How does a nanobody grip a charged, mostly helical surface with only a small nonpolar patch? This site on a PucR family transcriptional regulator from Actinomycetes poses that problem. Its many arginines offer both positive tips and long hydrocarbon stems, and a glutamate sits beside an exposed proline and leucine.

Target sequence: MTTVLSPLLEARGGPESLLGTLEAVFASQGNQTAAARRLGVSTRAVTYRLERIRRLTGFSPDDPTQRFTLETAVLGARLLDWPAHPLR

Starting nanobody: QVQLQESGGGLVQPGGSLRLSCAASGSSISDYNMGWYRQDPGKGRELVALIFSSGSINYAGSVKGRFTISRDNAKNTVYLEMSSLKPEDTAVYYCNADKPLGPDSSLDFWGQGTQVTVSS

Predicted complex (target, then binder):
Amino acid sequence: MTTVLSPLLEARGGPESLLGTLEAVFASQGNQTAAARRLGVSTRAVTYRLERIRRLTGFSPDDPTQRFTLETAVLGARLLDWPAHPLR
Amino acid sequence: QVQLQESGGGLVQPGGSLRLSCAASGSSISDYNMGWYRQDPGKGRELVALIFSSGSINYAGSVKGRFTISRDNAKNTVYLEMSSLKPEDTAVYYCNADKPLGPDSSLDFWGQGTQVTVSS
């Protein structure tokens, strides 16, 4: 199964800041300011990371259908402890 | 500073093929993630294909199996081979060079774009 999140492995410093940003945004129902508060970073940093996710994966967190795809993928990654346990 | 120039766009019939080129100048692209994005009038730019400095590649689902991205670091050029073209592929295609500097910043350069039109 192709992982939507695999392009994030190419992120500078690894995928964790981008994965964590997705989780915080989803936990905040898309509210970027609330996500920034959860993460302890500026709202601008959240905005930049979301744009990087969009550019690397081709999926926009702002589009409802594509957001669902990203949300499902992030939940799966955390359940499988990805990327610490690589997917086949 | 990287300057990007696309070429190879044009008018083609459905089912046809085109090869886009993106010639870079100013700096080597070997450390850059290079990509092709496309934009219809009135819409945002969407990913078509991305080739990372590592050599890994990501395609948008709508073009996978039909388009091929490649890079030639010696010629400082990126290519997009497009086949089985459909009217929905009609767009301005932009070359992008992206080099992350940190988690929240990058060097980001765009070409001027080349028009691809798929119409009978």

All structures here are modelled, and every effect on binding is a prediction rather than a measurement. Numbering runs sequentially along each chain, not by an antibody scheme. Every replacement is in the binder, and each candidate is built from and compared with the reference, the best design so far.

At the start, the binder's framework meets target R54, R55 and G58. CDR2 covers target P7, E10 and L56, while CDR3 reaches target R12, R49, R52 and R55.

## Candidate 1

Is predicted binding lost with S56G/P100V/S105T/L107E?

Result: Yes, it declines sharply. In the reference, CDR2's S56 hydrogen-bonds to target E10 and CDR3's P100 rests against target R12, while S105 and L107 have no stable partner. The candidate has no reliable docked arrangement. Losing a hydroxyl or proline's rigidity could matter, but the four replacements cannot be separated.

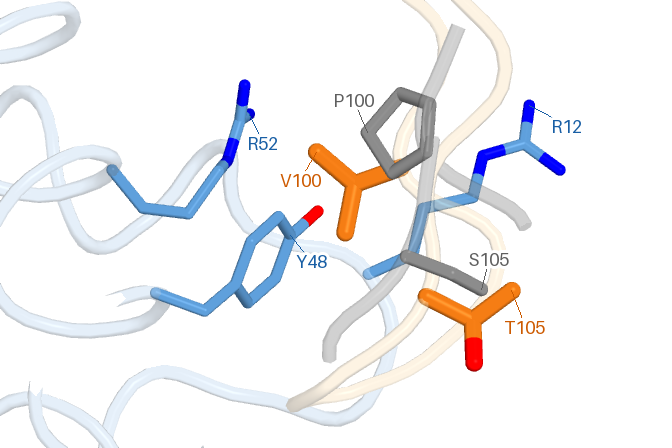
P100V and S105T near target R12, Y48 and R52, with old side chains gray, new ones orange and target residues blue. Throughout, dashed lines are the polar contacts of just the one model drawn; the description keeps to bonds found in a majority of the models.

## Candidate 2

Could L50P give the binder a tighter hold on the target?

Result: No, the predicted hold is far looser. L50 in CDR2 lies against target L56, a natural nonpolar pairing. With proline, the binder cannot be placed with confidence. Proline is shorter and lacks a backbone NH, so it may both spoil the packing and distort the strand.

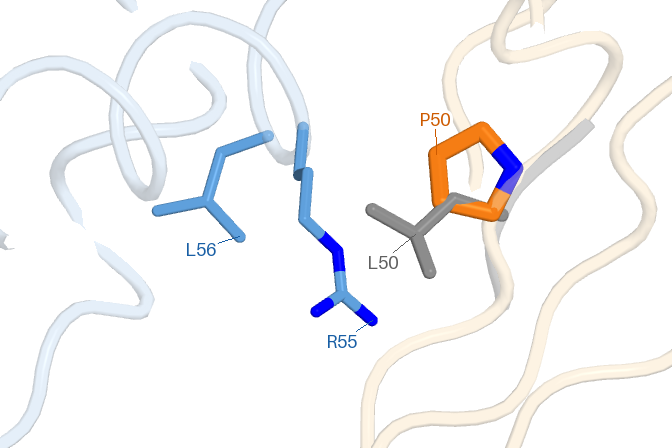
L50P, laid onto the earlier design's pose, with target R55 and L56.

## Candidate 3

Is the D104G variant predicted to bind worse than the reference?

Result: Yes, much worse. D104 in CDR3 forms a salt bridge with target R49, and the glycine variant yields no dependable complex. The missing charge is a likely cause, though glycine may also loosen the loop.

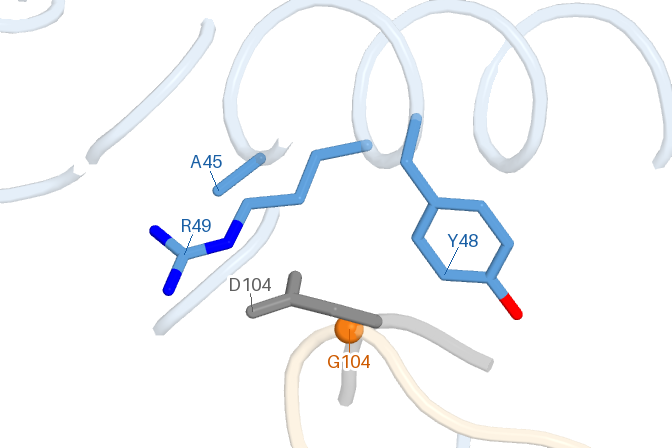
D104G with target A45, Y48 and R49.

## Candidate 4

Does F52L/S56A/P103A/S106A cost the binder predicted affinity?

Result: Yes, a great deal. In CDR2, F52 spans target P7, E10 and L56, and S56 hydrogen-bonds to target E10. In CDR3, P103 only grazes target R49 and R52, and S106 grazes the latter. The candidate's placement is uncertain. The CDR2 replacements remove more contact, which makes them suspects, but neither is isolated.

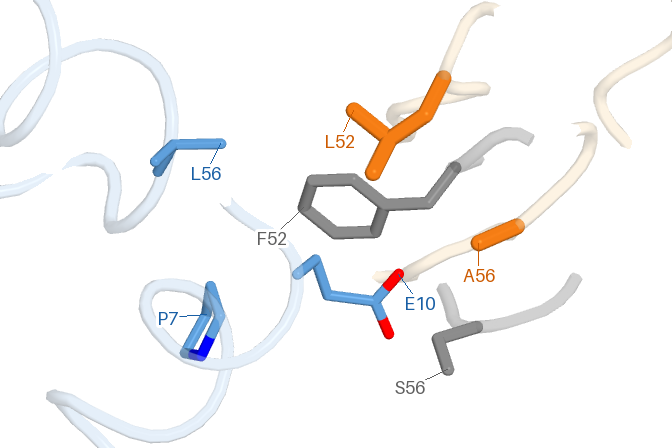
F52L and S56A with target P7, E10 and L56.

## Candidate 5

Could N58S tighten the modelled grip?

Result: No, it loosens greatly. N58 in CDR2 leans on target P7 and hydrogen-bonds to the backbone of target L56. No trustworthy arrangement emerges with serine, which is polar too but probably too short to do both jobs.

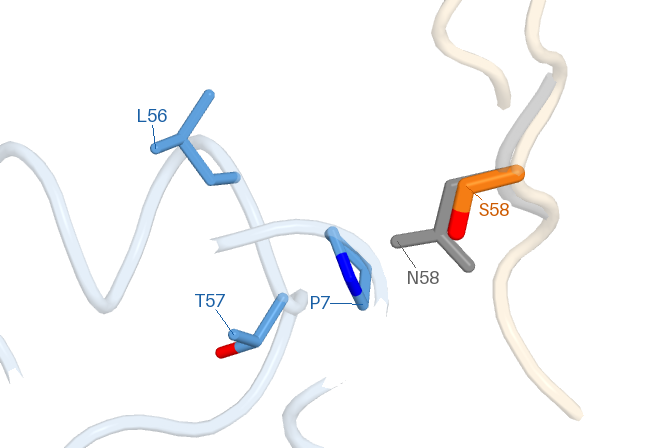
N58S, laid onto the earlier design's pose, with target P7, L56 and T57.

## Candidate 6

Is the P100E variant a poorer predicted binder than the reference?

Result: No, it is better, and it becomes the reference. P100 in CDR3 simply rests against target R12. Glutamate lies along target A11, R12 and R52, hydrogen-bonds to the R12 backbone and forms a salt bridge with R52. A flexible stem ending in a negative charge appears well suited to this space between arginines.

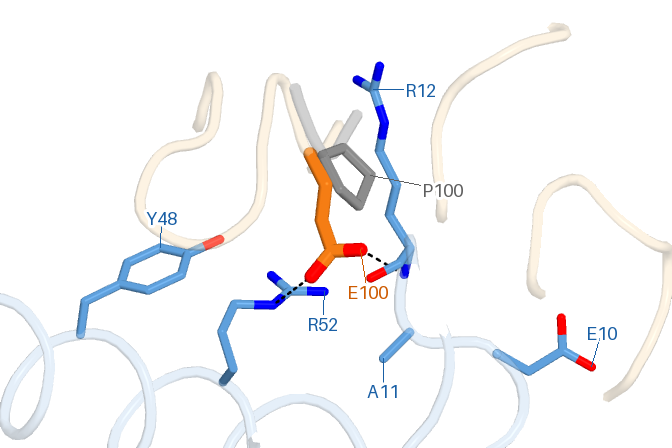
P100E with target E10, A11, R12, Y48 and R52.

## Candidate 7

Is computed binding lost with F52H?

Result: Yes, it falls steeply, and the reference stands. F52 in CDR2 covers target P7, E10 and L56, whereas the histidine variant finds no convincing fit. Histidine is aromatic but smaller and more polar, which suggests that this patch needs a broad nonpolar face.

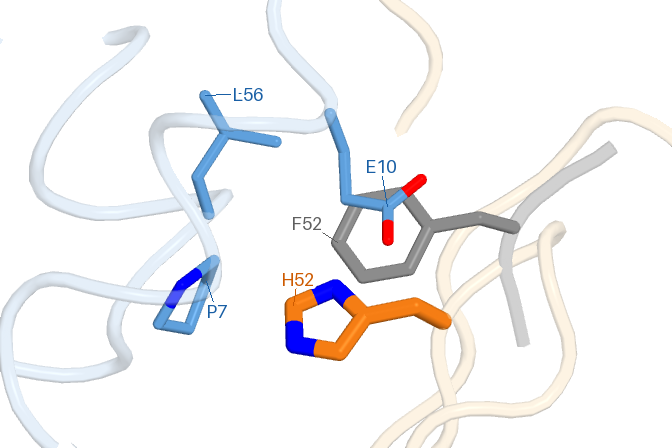
F52H with target P7, E10 and L56.

## Candidate 8

Could S30T/N33D/E100P/G102N give a firmer predicted hold?

Result: No, a far weaker one. In CDR1, S30 has no lasting contact and N33 brushes target R52; in CDR3, G102 brushes target R12 and Y48. The candidate cannot be docked reliably. Restoring proline at 100 undoes the previous gain and removes a salt bridge to target R52, but the other replacements may contribute.

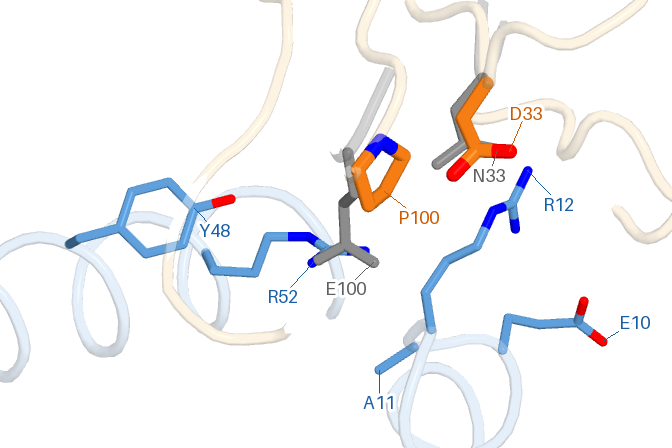
E100P and N33D with target E10, A11, R12, Y48 and R52.

## Candidate 9

Is the D31T/S56G/E100V/L107E variant expected to bind worse than the reference?

Result: Yes, far worse. D31 in CDR1 and L107 in CDR3 have no regular partners, but the other replacements remove the side chains that bond to target E10 and R52. The modelled complex is unreliable, and no single replacement can be blamed.

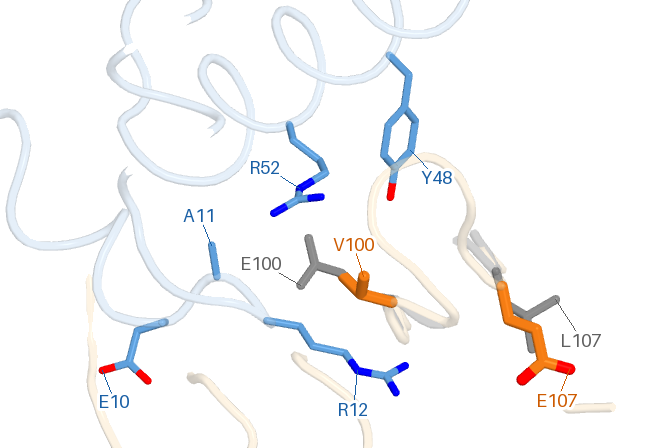
E100V and L107E with target E10, A11, R12, Y48 and R52.

## Candidate 10

Does predicted binding suffer with P103E?

Result: No, it improves, and this candidate is the new reference. P103 in CDR3 just skims target Y48, and glutamate makes no persistent contact. Framework Y37 even loses its hydrogen bond to the target R55 backbone. The contacts do not explain the gain; a freer loop or longer-range attraction to the arginines might.

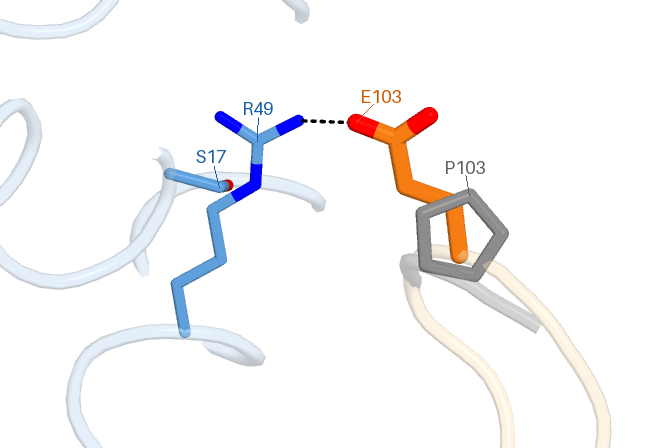
P103E with target S17 and R49.

## Candidate 11

Could S56Y give the binder a tighter computed hold?

Result: No, a looser one. Tyrosine in CDR2 trades serine's hydrogen bond to target E10 for packing against target P7 and E10, and binder Y37 regains its bond to the target R55 backbone. In this setting, the added surface apparently fails to repay the lost bond.

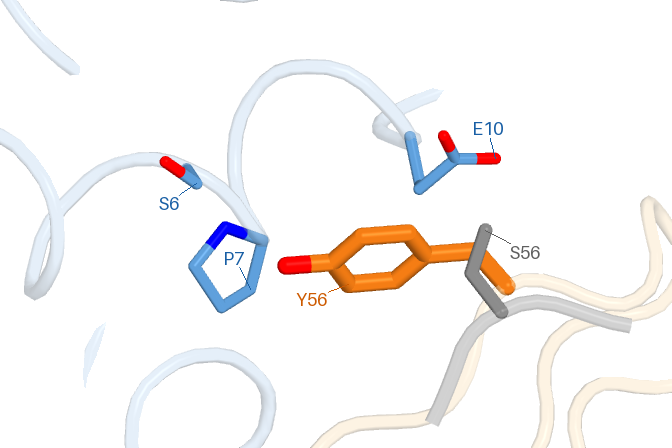
S56Y with target S6, P7 and E10.

## Candidate 12

Is the S105Y variant worse than the reference in predicted binding?

Result: Yes, it is worse. In the current reference, the backbone of CDR3's S105 hydrogen-bonds to target Y48. Tyrosine makes only glancing contact there, so its bulk may shift the loop out of bonding position.

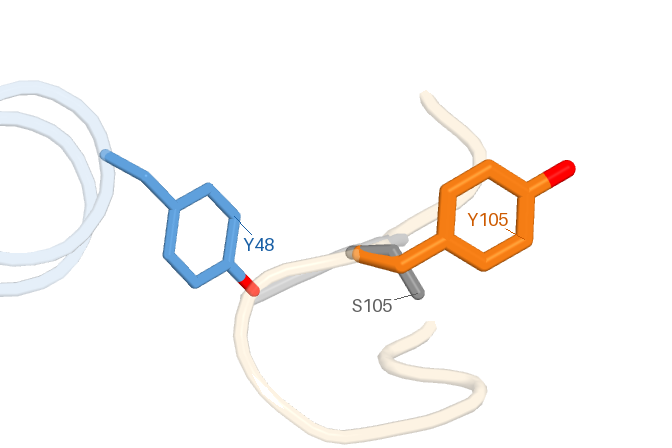
S105Y with target Y48.

## Candidate 13

Is modelled binding lost with G102D?

Result: Yes, it declines. G102 in CDR3 grazes target R12, and aspartate merely grazes target R12 and Y48, forming no salt bridge. Binder E100 gains contact with target A11 and binder L101 a backbone bond to target R12, while binder D104 leaves target A45. These mixed changes give no clear cause, but extra negative charge is evidently not enough.

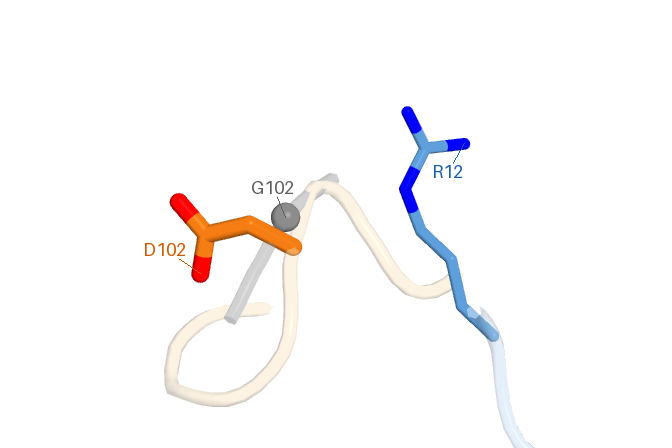
G102D with target R12.

## Candidate 14

Could D108L strengthen the predicted hold?

Result: No, the hold stays similar, and the reference is kept. At this CDR3 position, a salt bridge to target R55 gives way to leucine packing on the same arginine. Binder D98 switches its salt bridge from target R52 to R55, which may compensate. The binder also gains hydrogen bonds from Y37 to the target R55 backbone and from E103 to target S17, but loses packing on target R52 and A45.

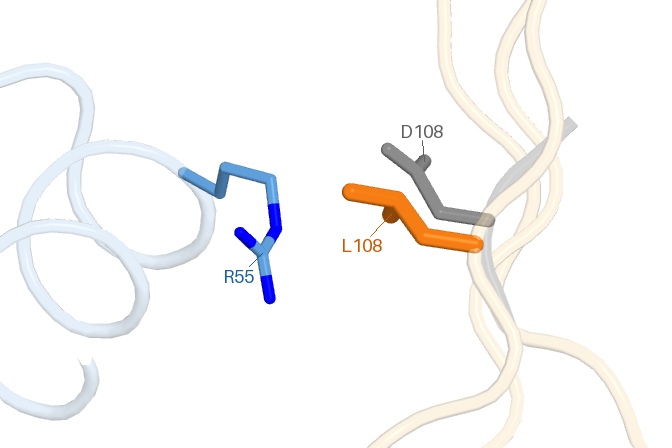
D108L with target R55.

## Candidate 15

Is the S56Y/G102D/S105Y/D108L variant worse in predicted binding than the reference?

Result: No, it is better, and all four replacements are carried forward. Individually, three lower predicted binding and one is about neutral.

The contacts largely repeat those of the single variants. Binder Y56 covers target P7 and E10, D102 and Y105 remain peripheral, and L108 lies against target R55 as binder D98 takes over the salt bridge. Binder Y37 recovers its bond to the target R55 backbone. Binder E100 stops packing on target R52 but adds a hydrogen bond from its own backbone to target R12. The replacements may let the loops settle differently together, though the contacts do not fully explain the gain and none earns individual credit.

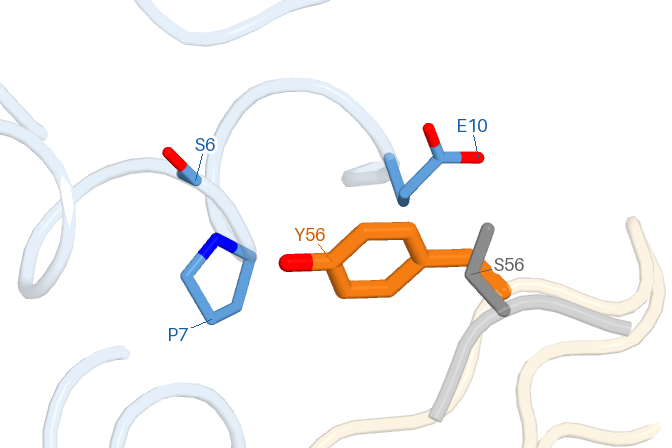
S56Y with target S6, P7 and E10.

## Candidate 16

Is predicted affinity lost with E100I?

Result: Yes, it drops sharply. Isoleucine in CDR3 nestles against target A11, R12, R52 and L56, but glutamate's hydrogen bonds to R12 and salt bridge to R52 disappear. Binder E103 gains a salt bridge to target R49, and binder D102 a backbone bond to target R52. Neither these nor the wider packing seem to replace glutamate's polar contacts.

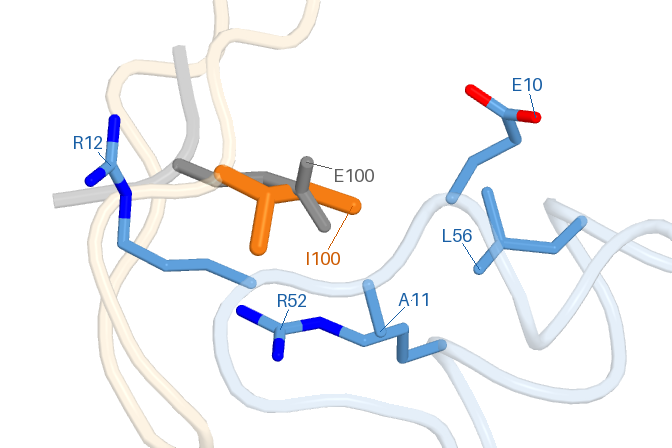
E100I with target E10, A11, R12, R52 and L56.

## Candidate 17

Could E100L give a tighter modelled hold?

Result: No, a much looser one. Leucine contacts only target R52, and binder Y37 stops packing on target R55. Binder E103 again pairs with target R49, and the backbones of binder D102 and Y105 bond to target R52. Two differently shaped nonpolar side chains thus fare poorly, pointing to the carboxylate as the useful feature at 100.

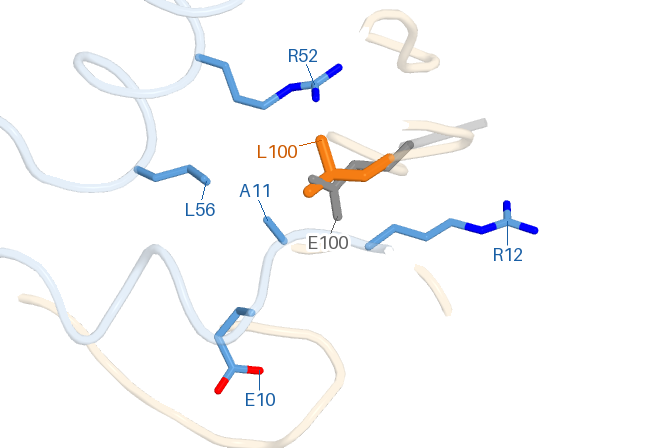
E100L with target E10, A11, R12, R52 and L56.

## What the target asks of a binder

The best design is candidate 15, which carries S56Y/P100E/G102D/P103E/S105Y/D108L relative to the start. Its predicted binding is far better than the starting nanobody's, and its interface is modelled with moderate confidence.

Final sequence: QVQLQESGGGLVQPGGSLRLSCAASGSSISDYNMGWYRQDPGKGRELVALIFSSGYINYAGSVKGRFTISRDNAKNTVYLEMSSLKPEDTAVYYCNADKELDEDYSLLFWGQGTQVTVSS

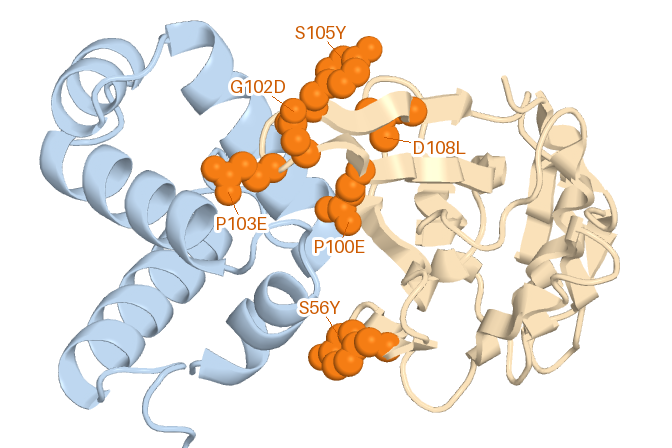
The final complex, with the target pale blue, the binder pale orange and side chains that differ from the start as orange spheres.

In CDR3, the predictions favor well-placed acids: glutamate at 100 for target R12 and R52, and aspartate at 104 for target R49. Glutamate also outperforms proline at 103, for unclear reasons. Target R55 accepts leucine at 108 when binder D98 supplies the charge.

In CDR2, they favor leucine at 50 against target L56, phenylalanine at 52 across target P7, E10 and L56, and asparagine at 58 to reach the target backbone. Binder S54 bonds to target E10, S106 to target Y48, and framework Y37, R45 and L47 meet target R55, R54 and G58 respectively, though none of these is varied alone.

The predictions disfavor nonpolar side chains at 100, glycine at 104, proline at 50, histidine at 52 and serine at 58. S56Y, G102D and S105Y are favored only as a group with D108L, and are best avoided singly.